Biochemist: How can a nanobody grip a helical surface that mixes exposed hydrocarbon with both charges? That is the problem on this Sel1 repeat-containing protein from Comamonadaceae.

Target: MAWWKRIGCGFQLLLIFSLLIGTYTAWWWIDSARTCETQDEYNLRGICLMRIQERAEQGDNAAQWTYGAYLETERREQEARVWQVRAMHGAQDGLDMRDEMIGYCDRKPGFEAHTVESIMLRVVQTSPDAHLTLLQLYTYPGCGALDLDKASAQIPLLTQCAHLSIEHYLRTASEKHYRVPLATRAAIRSNISLCEKELADPPPMGTTVREFMPVRRQSLDALSRSLAALEP

Starting nanobody: QVQLVESGGGLVQAGGSLRLSCAASGIIFSIDPMGWYRQAPGKERELVAGISSFDTSTYYADSVKGRFTISRDNAKNTVYLQMNSLKPEDTAVYYCAAVVDFTRNKDYWGQGTQVTVSS

Co-folded model of the target and the binder:
Amino acid sequence: MAWWKRIGCGFQLLLIFSLLIGTYTAWWWIDSARTCETQDEYNLRGICLMRIQERAEQGDNAAQWTYGAYLETERREQEARVWQVRAMHGAQDGLDMRDEMIGYCDRKPGFEAHTVESIMLRVVQTSPDAHLTLLQLYTYPGCGALDLDKASAQIPLLTQCAHLSIEHYLRTASEKHYRVPLATRAAIRSNISLCEKELADPPPMGTTVREFMPVRRQSLDALSRSLAALEP
Amino acid sequence: QVQLVESGGGLVQAGGSLRLSCAASGIIFSIDPMGWYRQAPGKERELVAGISSFDTSTYYADSVKGRFTISRDNAKNTVYLQMNSLKPEDTAVYYCAAVVDFTRNKDYWGQGTQVTVSS
Repeated sequence: MAWWKRIGCGFQLLLIFSLLIGTYTAWWWIDSARTCETQDEYNLRGICLMRIQERAEQGDNAAQWTYGAYLETERREQEARVWQVRAMHGAQDGLDMRDEMIGYCDRKPGFEAHTVESIMLRVVQTSPDAHLTLLQLYTYPGCGALDLDKASAQIPLLTQCAHLSIEHYLRTASEKHYRVPLATRAAIRSNISLCEKELADPPPMGTTVREFMPVRRQSLDALSRSLAALEP
Repeated sequence: QVQLVESGGGLVQAGGSLRLSCAASGIIFSIDPMGWYRQAPGKERELVAGISSFDTSTYYADSVKGRFTISRDNAKNTVYLQMNSLKPEDTAVYYCAAVVDFTRNKDYWGQGTQVTVSS
């Protein structure tokens, strides 16, 4: 009844190799799963790629975006757009894809200006920090959503330090000979004060952001000068 | 996807010069600021030079002031580090970095480029 007693030395070696292969496969699978948090769209592989794809198929917006970005790195552009557009339309709040949505505006299929704007107008209803994203969209060169009147209306609604985007707005306004409304100038002054507060008592941040603080102070001083230049 | 790609590293004799380039792809106007870090063997990564996204506001570590110059070409989405009068202690892996939106505390890093200064 014990068939294993009939196993020759050569067959025992095959069993040992099979166990070694099995243990290596299990270790590879566990190690792949352990490193998922360090995998981005450029090195997404193995079980983590499978998990992202499964979550994307189940409707997870963040997974849809990540899977689309992976497909883009693999030069599968049309497939990538399907997933990225799907993720954009399903977005309910501040997804990490905001920078890409602005950058893709009128540059990638499915990211037409009116579509990108409509999604962001929905997002801002649940995520007020997305008013910054709208400001960036309304000042982005080469996107059909560029509109300095709409950009001006976003600045009073900002709840965070936005000196970079406000400086870009002021530069765009100057280049287009746009008269910055007085209410917007007052809101810029208020945002400068908020930025000064954040520089003096910064929120918890990574080492990278902290080490750039001297450059940010110089940039904020430049914004203050740009605003002052608008005053007669 | 914002991506940073460094180039221009290599081996150079002391007193020589190198120019590092960092090409950014994707959207960059929400990035503030951009700069160069370096990490020598057995040392912590340190900020070498920084530049704002839309003006010429710059920062330099004391160890490189007067020898290194950071600059930016916004039309090419590229940041440069001109390194003159190189010293053996400048030997390190040099990384391009950018910070996206202070409130999101999100940053981007390049893969690094090796700079080796022989005596």

Structural biologist: It must cover nonpolar patches without stranding charged groups. All structures and binding effects here come from prediction, not experiment. Numbering runs sequentially along each chain, without an antibody scheme.

Biochemist: The first step is A to V at position 97, in CDR3, where alanine grazes target F212. Does it bind more tightly?

Structural biologist: Yes, much more tightly, by prediction. Valine packs against F212, probably filling spare room beside the ring. This becomes the current lead.

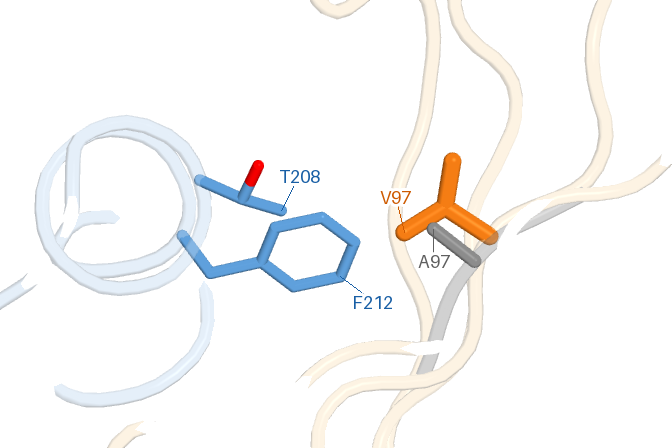
A to V at position 97 near target T208 and F212, with old side chain gray, new orange and target residues blue. Dashes in these pictures mark polar contacts in a single prediction; the text follows the consensus of the predictions, so the two can differ.

Biochemist: Take F to S at position 29 with G to P at 35, both in CDR1. F29 rests against target R98; G35 skims target F212. Does affinity go up or down?

Structural biologist: Far down, in the model. No reliable pose emerges, so neither substitution can be singled out.

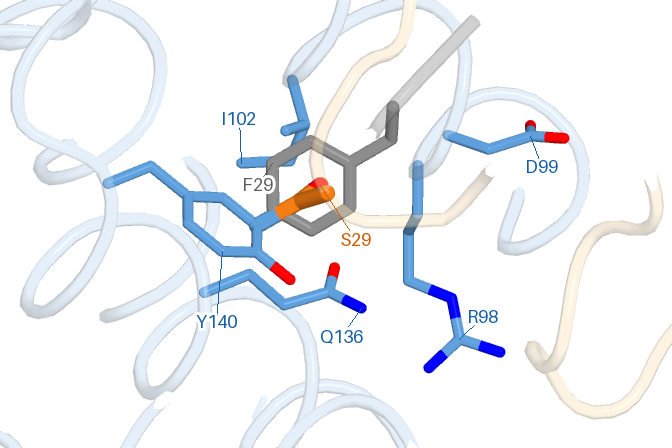
F to S at position 29 near target R98 and D99.

Biochemist: With only G to W at position 50, where CDR2 brushes target V215, would binding stay the same?

Structural biologist: No, predicted binding drops sharply. Tryptophan reaches target F212, P214 and V215, but binder Y59 loses target P214. The bulky ring may displace its neighbours.

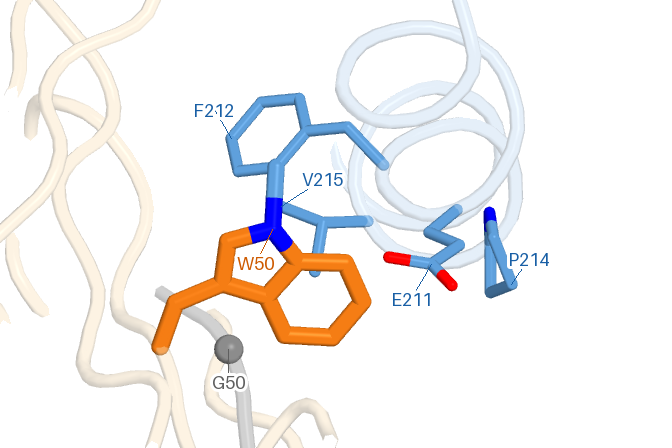
G to W at position 50 near target F212, P214 and V215.

Biochemist: Consider F to Y at position 29, F to D at 54, T to N at 58 and V to L at 97. The originals contact target R98, H168 and R171, Q218, and F212, respectively. Tighter than the current lead?

Structural biologist: No, computed binding is far weaker. Without a dependable pose, the cause stays open.

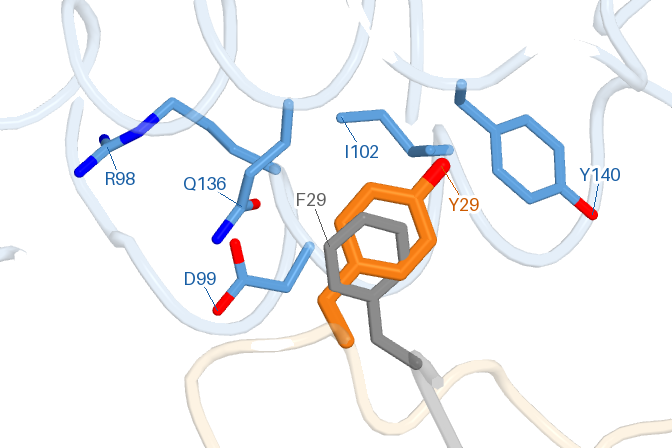
F to Y at position 29 near target R98 and I102.

Biochemist: In CDR3, try V to H at position 99 and V to I at 100. V99 packs against target F212; V100 grazes target R98. Up or down?

Structural biologist: Steeply down, the model says. Histidine hydrogen-bonds to target R216 but leaves F212, while isoleucine makes only glancing contacts. Losing nonpolar cover on F212 may contribute.

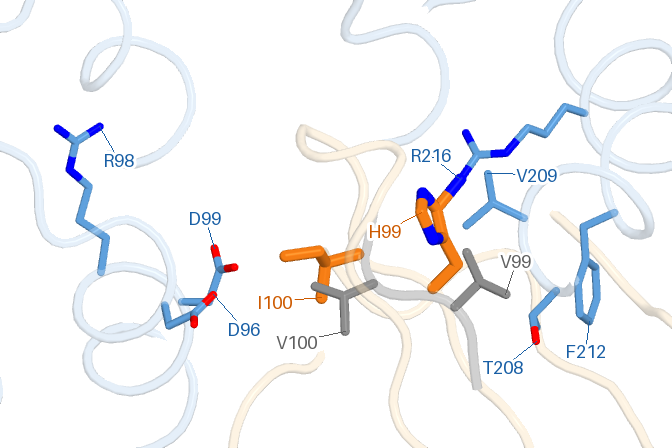
V to H at position 99 and V to I at 100 near target F212 and R216.

Biochemist: Suppose I to P at position 27, I to S at 51, Y to H at 59 and F to L at 102. The isoleucines barely reach the target; Y59 contacts target P214 and V215, and F102 target L164, V209, F212 and R216. Would binding hold steady?

Structural biologist: No, it is predicted to fall. Leucine gives up L164 and F212, and histidine loses V215. Thinner packing is plausible, though no substitution is isolated.

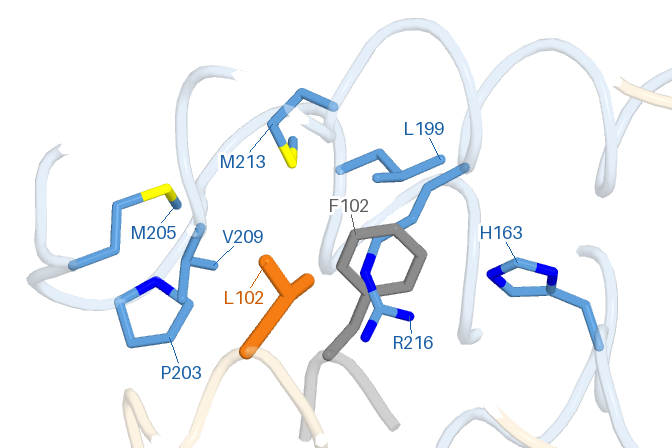
F to L at position 102 near target V209 and R216.

Biochemist: Does F to I at position 29 alone, replacing the ring against target R98, tighten binding?

Structural biologist: No, modelled binding is much weaker. Isoleucine finds no lasting contact, suggesting that phenylalanine's flat face or reach matters.

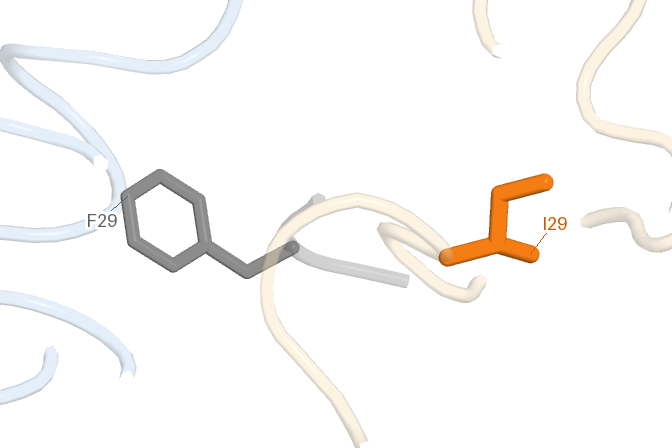
F to I at position 29, old binder overlaid on the new pose, with no target residue close enough to draw.

Biochemist: Which way does I to L at position 27 push affinity? This CDR1 residue skims target D99 and G103.

Structural biologist: Neither way, the prediction suggests. Leucine still brushes D99; such a peripheral contact probably contributes little. The current lead stays.

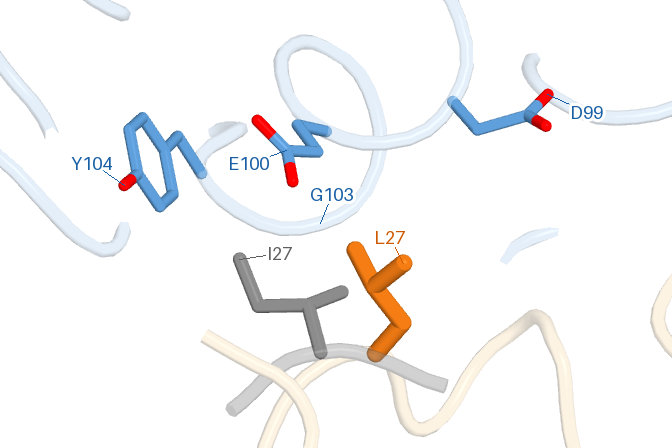
I to L at position 27 near target D99 and G103.

Biochemist: Take I to K at position 27, S to L at 57, V to I at 97 and F to E at 102. The originals touch target D99, Q218, F212 and the L164/V209/F212 patch, respectively. Would binding be unchanged?

Structural biologist: No, expect a large decrease. Glutamate hydrogen-bonds to the target backbone from H163 to S165, abandoning V209, F212 and R216. Those bonds may not repay the lost packing, though the other substitutions could contribute.

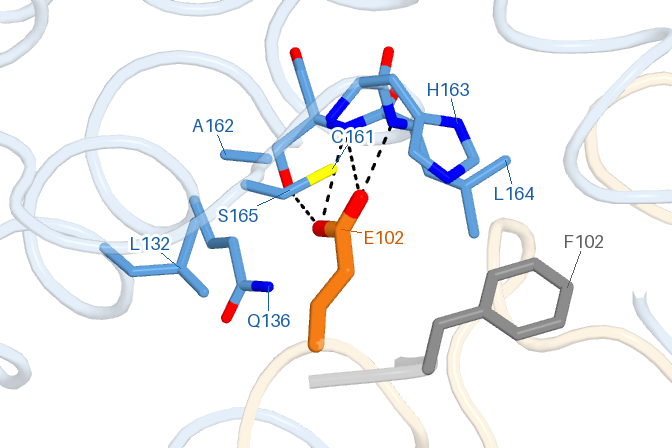
F to E at position 102 near target H163, L164 and S165, old binder overlaid on the new pose.

Biochemist: Now D to T at position 32, M to T at 34, F to D at 54 and F to Y at 102. D32 pairs with target R98 but lies near target D99; M34 grazes target F212; F54 contacts target H168 and R171; F102 covers the nonpolar patch. Tighter?

Structural biologist: Yes, far tighter in the prediction, and the current lead takes all four. Tyrosine keeps phenylalanine's contacts, aspartate meets target E167, and T34 still grazes F212. T32 disengages, perhaps relieving repulsion from D99, while binder T103 gains a hydrogen bond to target E198. The credit cannot be divided.

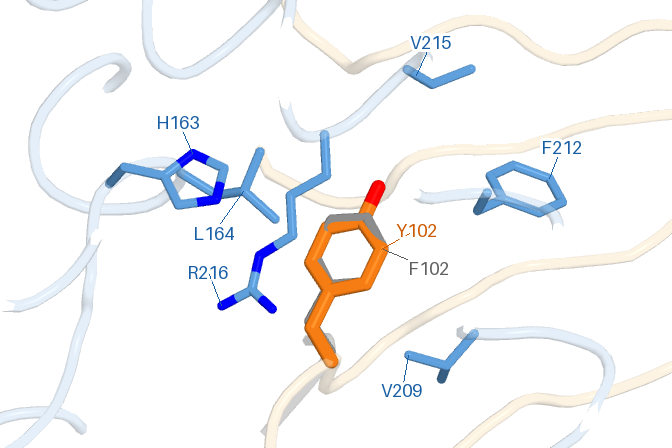
F to Y at position 102 near target L164, V209, F212 and R216.

Biochemist: Consider T to F at position 34, G to I at 35, D to W at 101 and R to M at 104. The first two skim target F212; D101 forms a salt bridge with target R98, and R104 with target D93 and D96. Up or down?

Structural biologist: Far down, as computed, with no trustworthy pose. Lost charge pairing and added bulk are both possible causes.

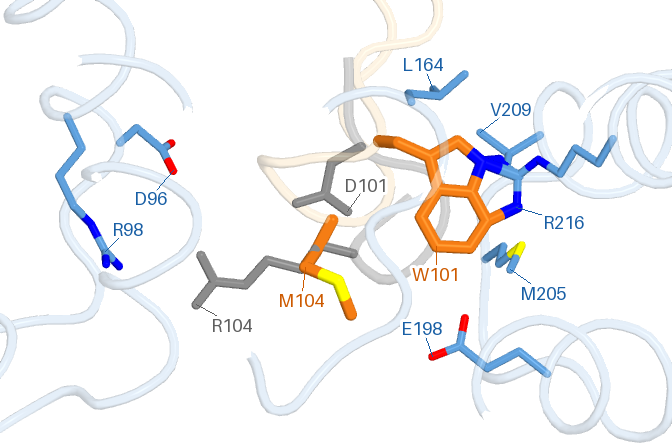
D to W at position 101 and R to M at 104 near target D96 and R98.

Biochemist: With just Y to Q at position 108, where CDR3 brushes target D99, would binding stay the same?

Structural biologist: Yes, roughly, by prediction. Glutamine makes no persistent contact, so the ring seems dispensable here. The current lead keeps tyrosine.

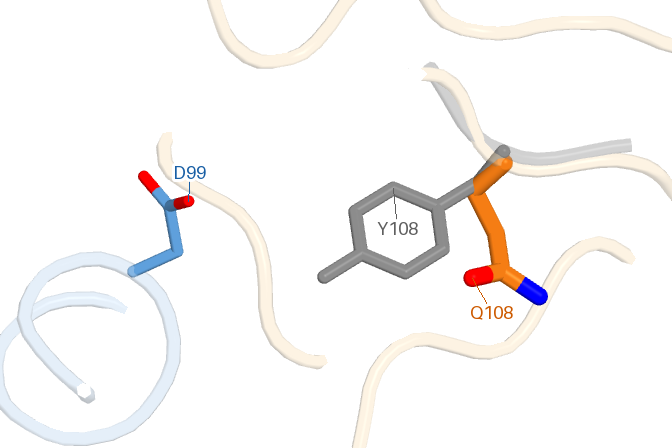
Y to Q at position 108 near target D99.

Biochemist: CDR1's proline packs against target L164 and F212. Does P to L at position 33 tighten binding?

Structural biologist: No, predicted binding weakens. Leucine adds target R216, but binder I31 loses L164 and binder D101 its salt bridge. The larger side chain may shift the loops.

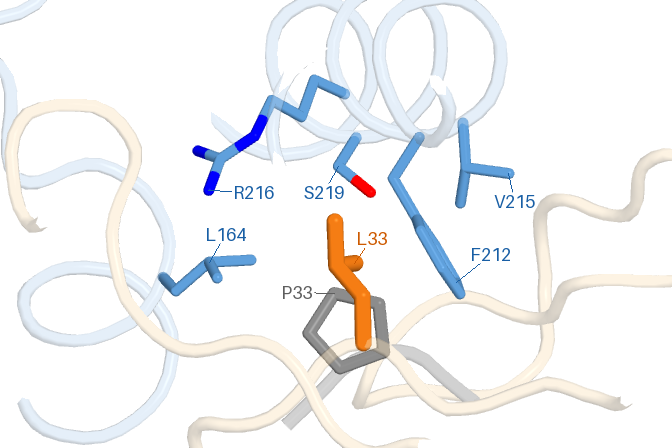
P to L at position 33 near target L164, F212 and R216.

Biochemist: Try I to E at position 28, S to D at 53, D to Y at 54 and Y to K at 102. I28 contacts target I102 and Y140, S53 and D54 lie by target E167, and Y102 covers the nonpolar patch. Which direction?

Structural biologist: Sharply down, in the model, without a credible pose. Charging nonpolar contacts is a likely cost, but cannot be separated from the rest.

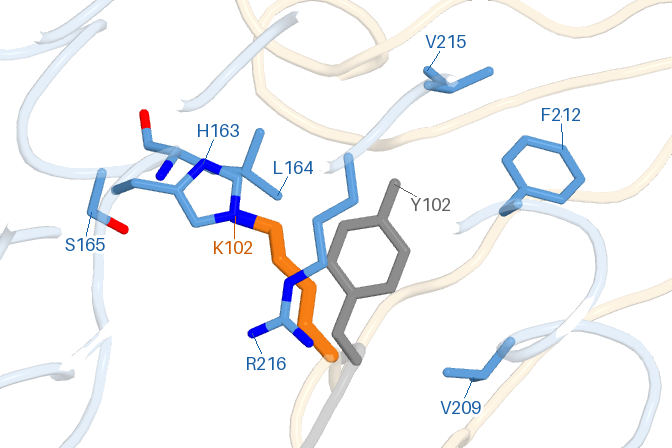
Y to K at position 102, overlaid on the earlier pose, near target L164, V209 and F212.

Biochemist: Would D to G at position 54 alone, removing CDR2's side chain against target E167, leave binding unchanged?

Structural biologist: Yes, essentially, as modelled. Glycine only grazes target R171, suggesting aspartate adds little overall. The current lead retains it.

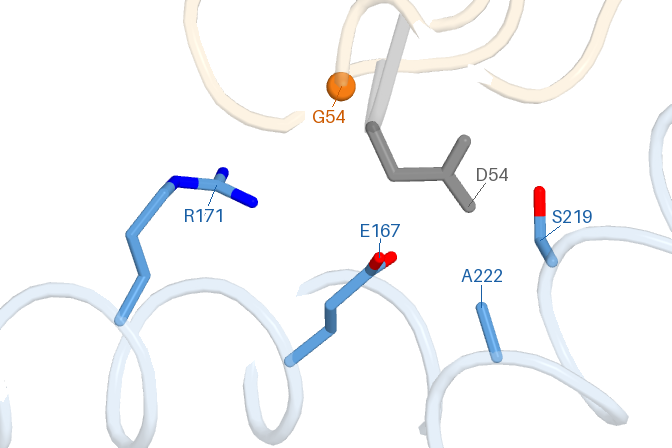
D to G at position 54 near target E167 and R171.

Biochemist: Take P to S at position 33 with S to G at 52. Proline contacts target L164 and F212; serine hydrogen-bonds to target S219. Tighter?

Structural biologist: Yes, it is predicted to bind more tightly, and becomes the current lead. S33 keeps F212, G52 skims target V215 and S219, and the binder's N-terminus gains contacts with target E100 and Y104. The pair may let the loops settle closer.

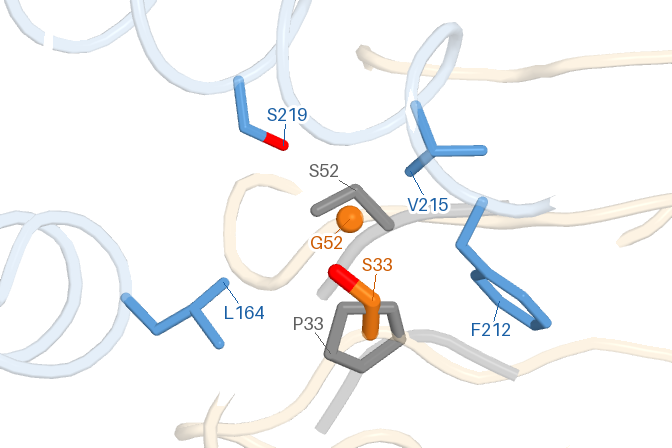
P to S at position 33 and S to G at 52 near target F212 and S219.

Biochemist: Does V to N at position 100, where CDR3 lightly touches target D99 and L164, raise or lower affinity?

Structural biologist: It lowers computed affinity greatly. Asparagine hydrogen-bonds to D99, yet binder Q1, S25 and I28 lose contacts. Valine may help shape the loop.

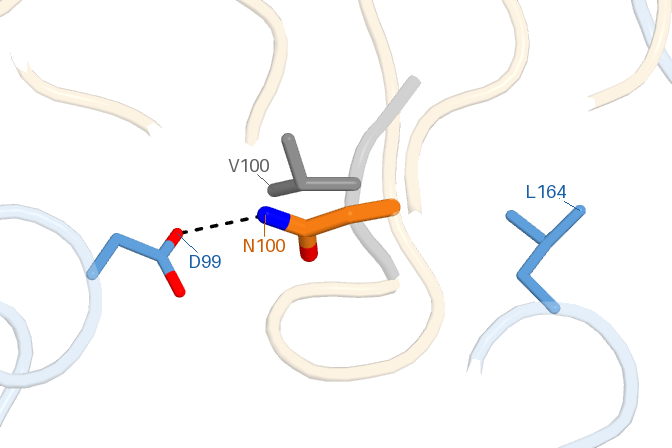
V to N at position 100 near target D99 and L164.

Biochemist: Which design comes out best?

Structural biologist: The one carrying T32, S33, T34, G52, D54, V97 and Y102, predicted to bind far better than the start, with a confidently modelled interface.

Its sequence: QVQLVESGGGLVQAGGSLRLSCAASGIIFSITSTGWYRQAPGKERELVAGIGSDDTSTYYADSVKGRFTISRDNAKNTVYLQMNSLKPEDTAVYYCVAVVDYTRNKDYWGQGTQVTVSS

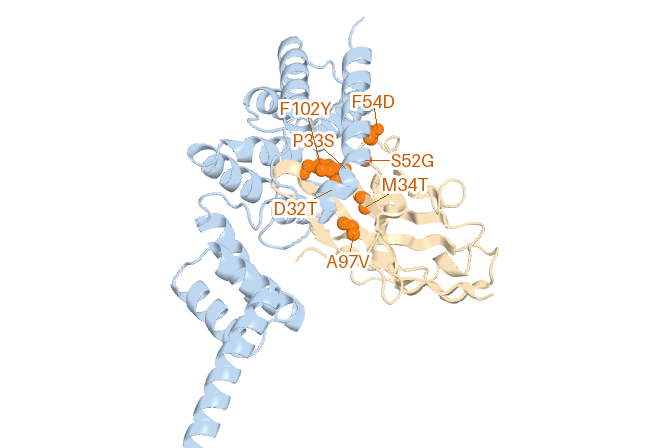
The final complex, target pale blue and binder pale orange, with changed side chains as orange spheres.

Biochemist: What does this target want?

Structural biologist: The predictions favor nonpolar cover around target F212, from binder Y37, L47 and V99, with valine over alanine at 97. They favor an aromatic at binder 102 spanning target L164, V209, F212 and R216, although every substitution there came with others. Binder I28 packs against target I102 and Y140, while binder S53, S57, T58, T103 and N105 supply hydrogen bonds around the patch.

They also favor keeping binder F29 and V100 and staying small at 33 and 50, whereas 27, 54 and 108 tolerate the single substitutions tried. Avoid adding bulk merely to gain contacts, or trading nonpolar packing for a hydrogen bond.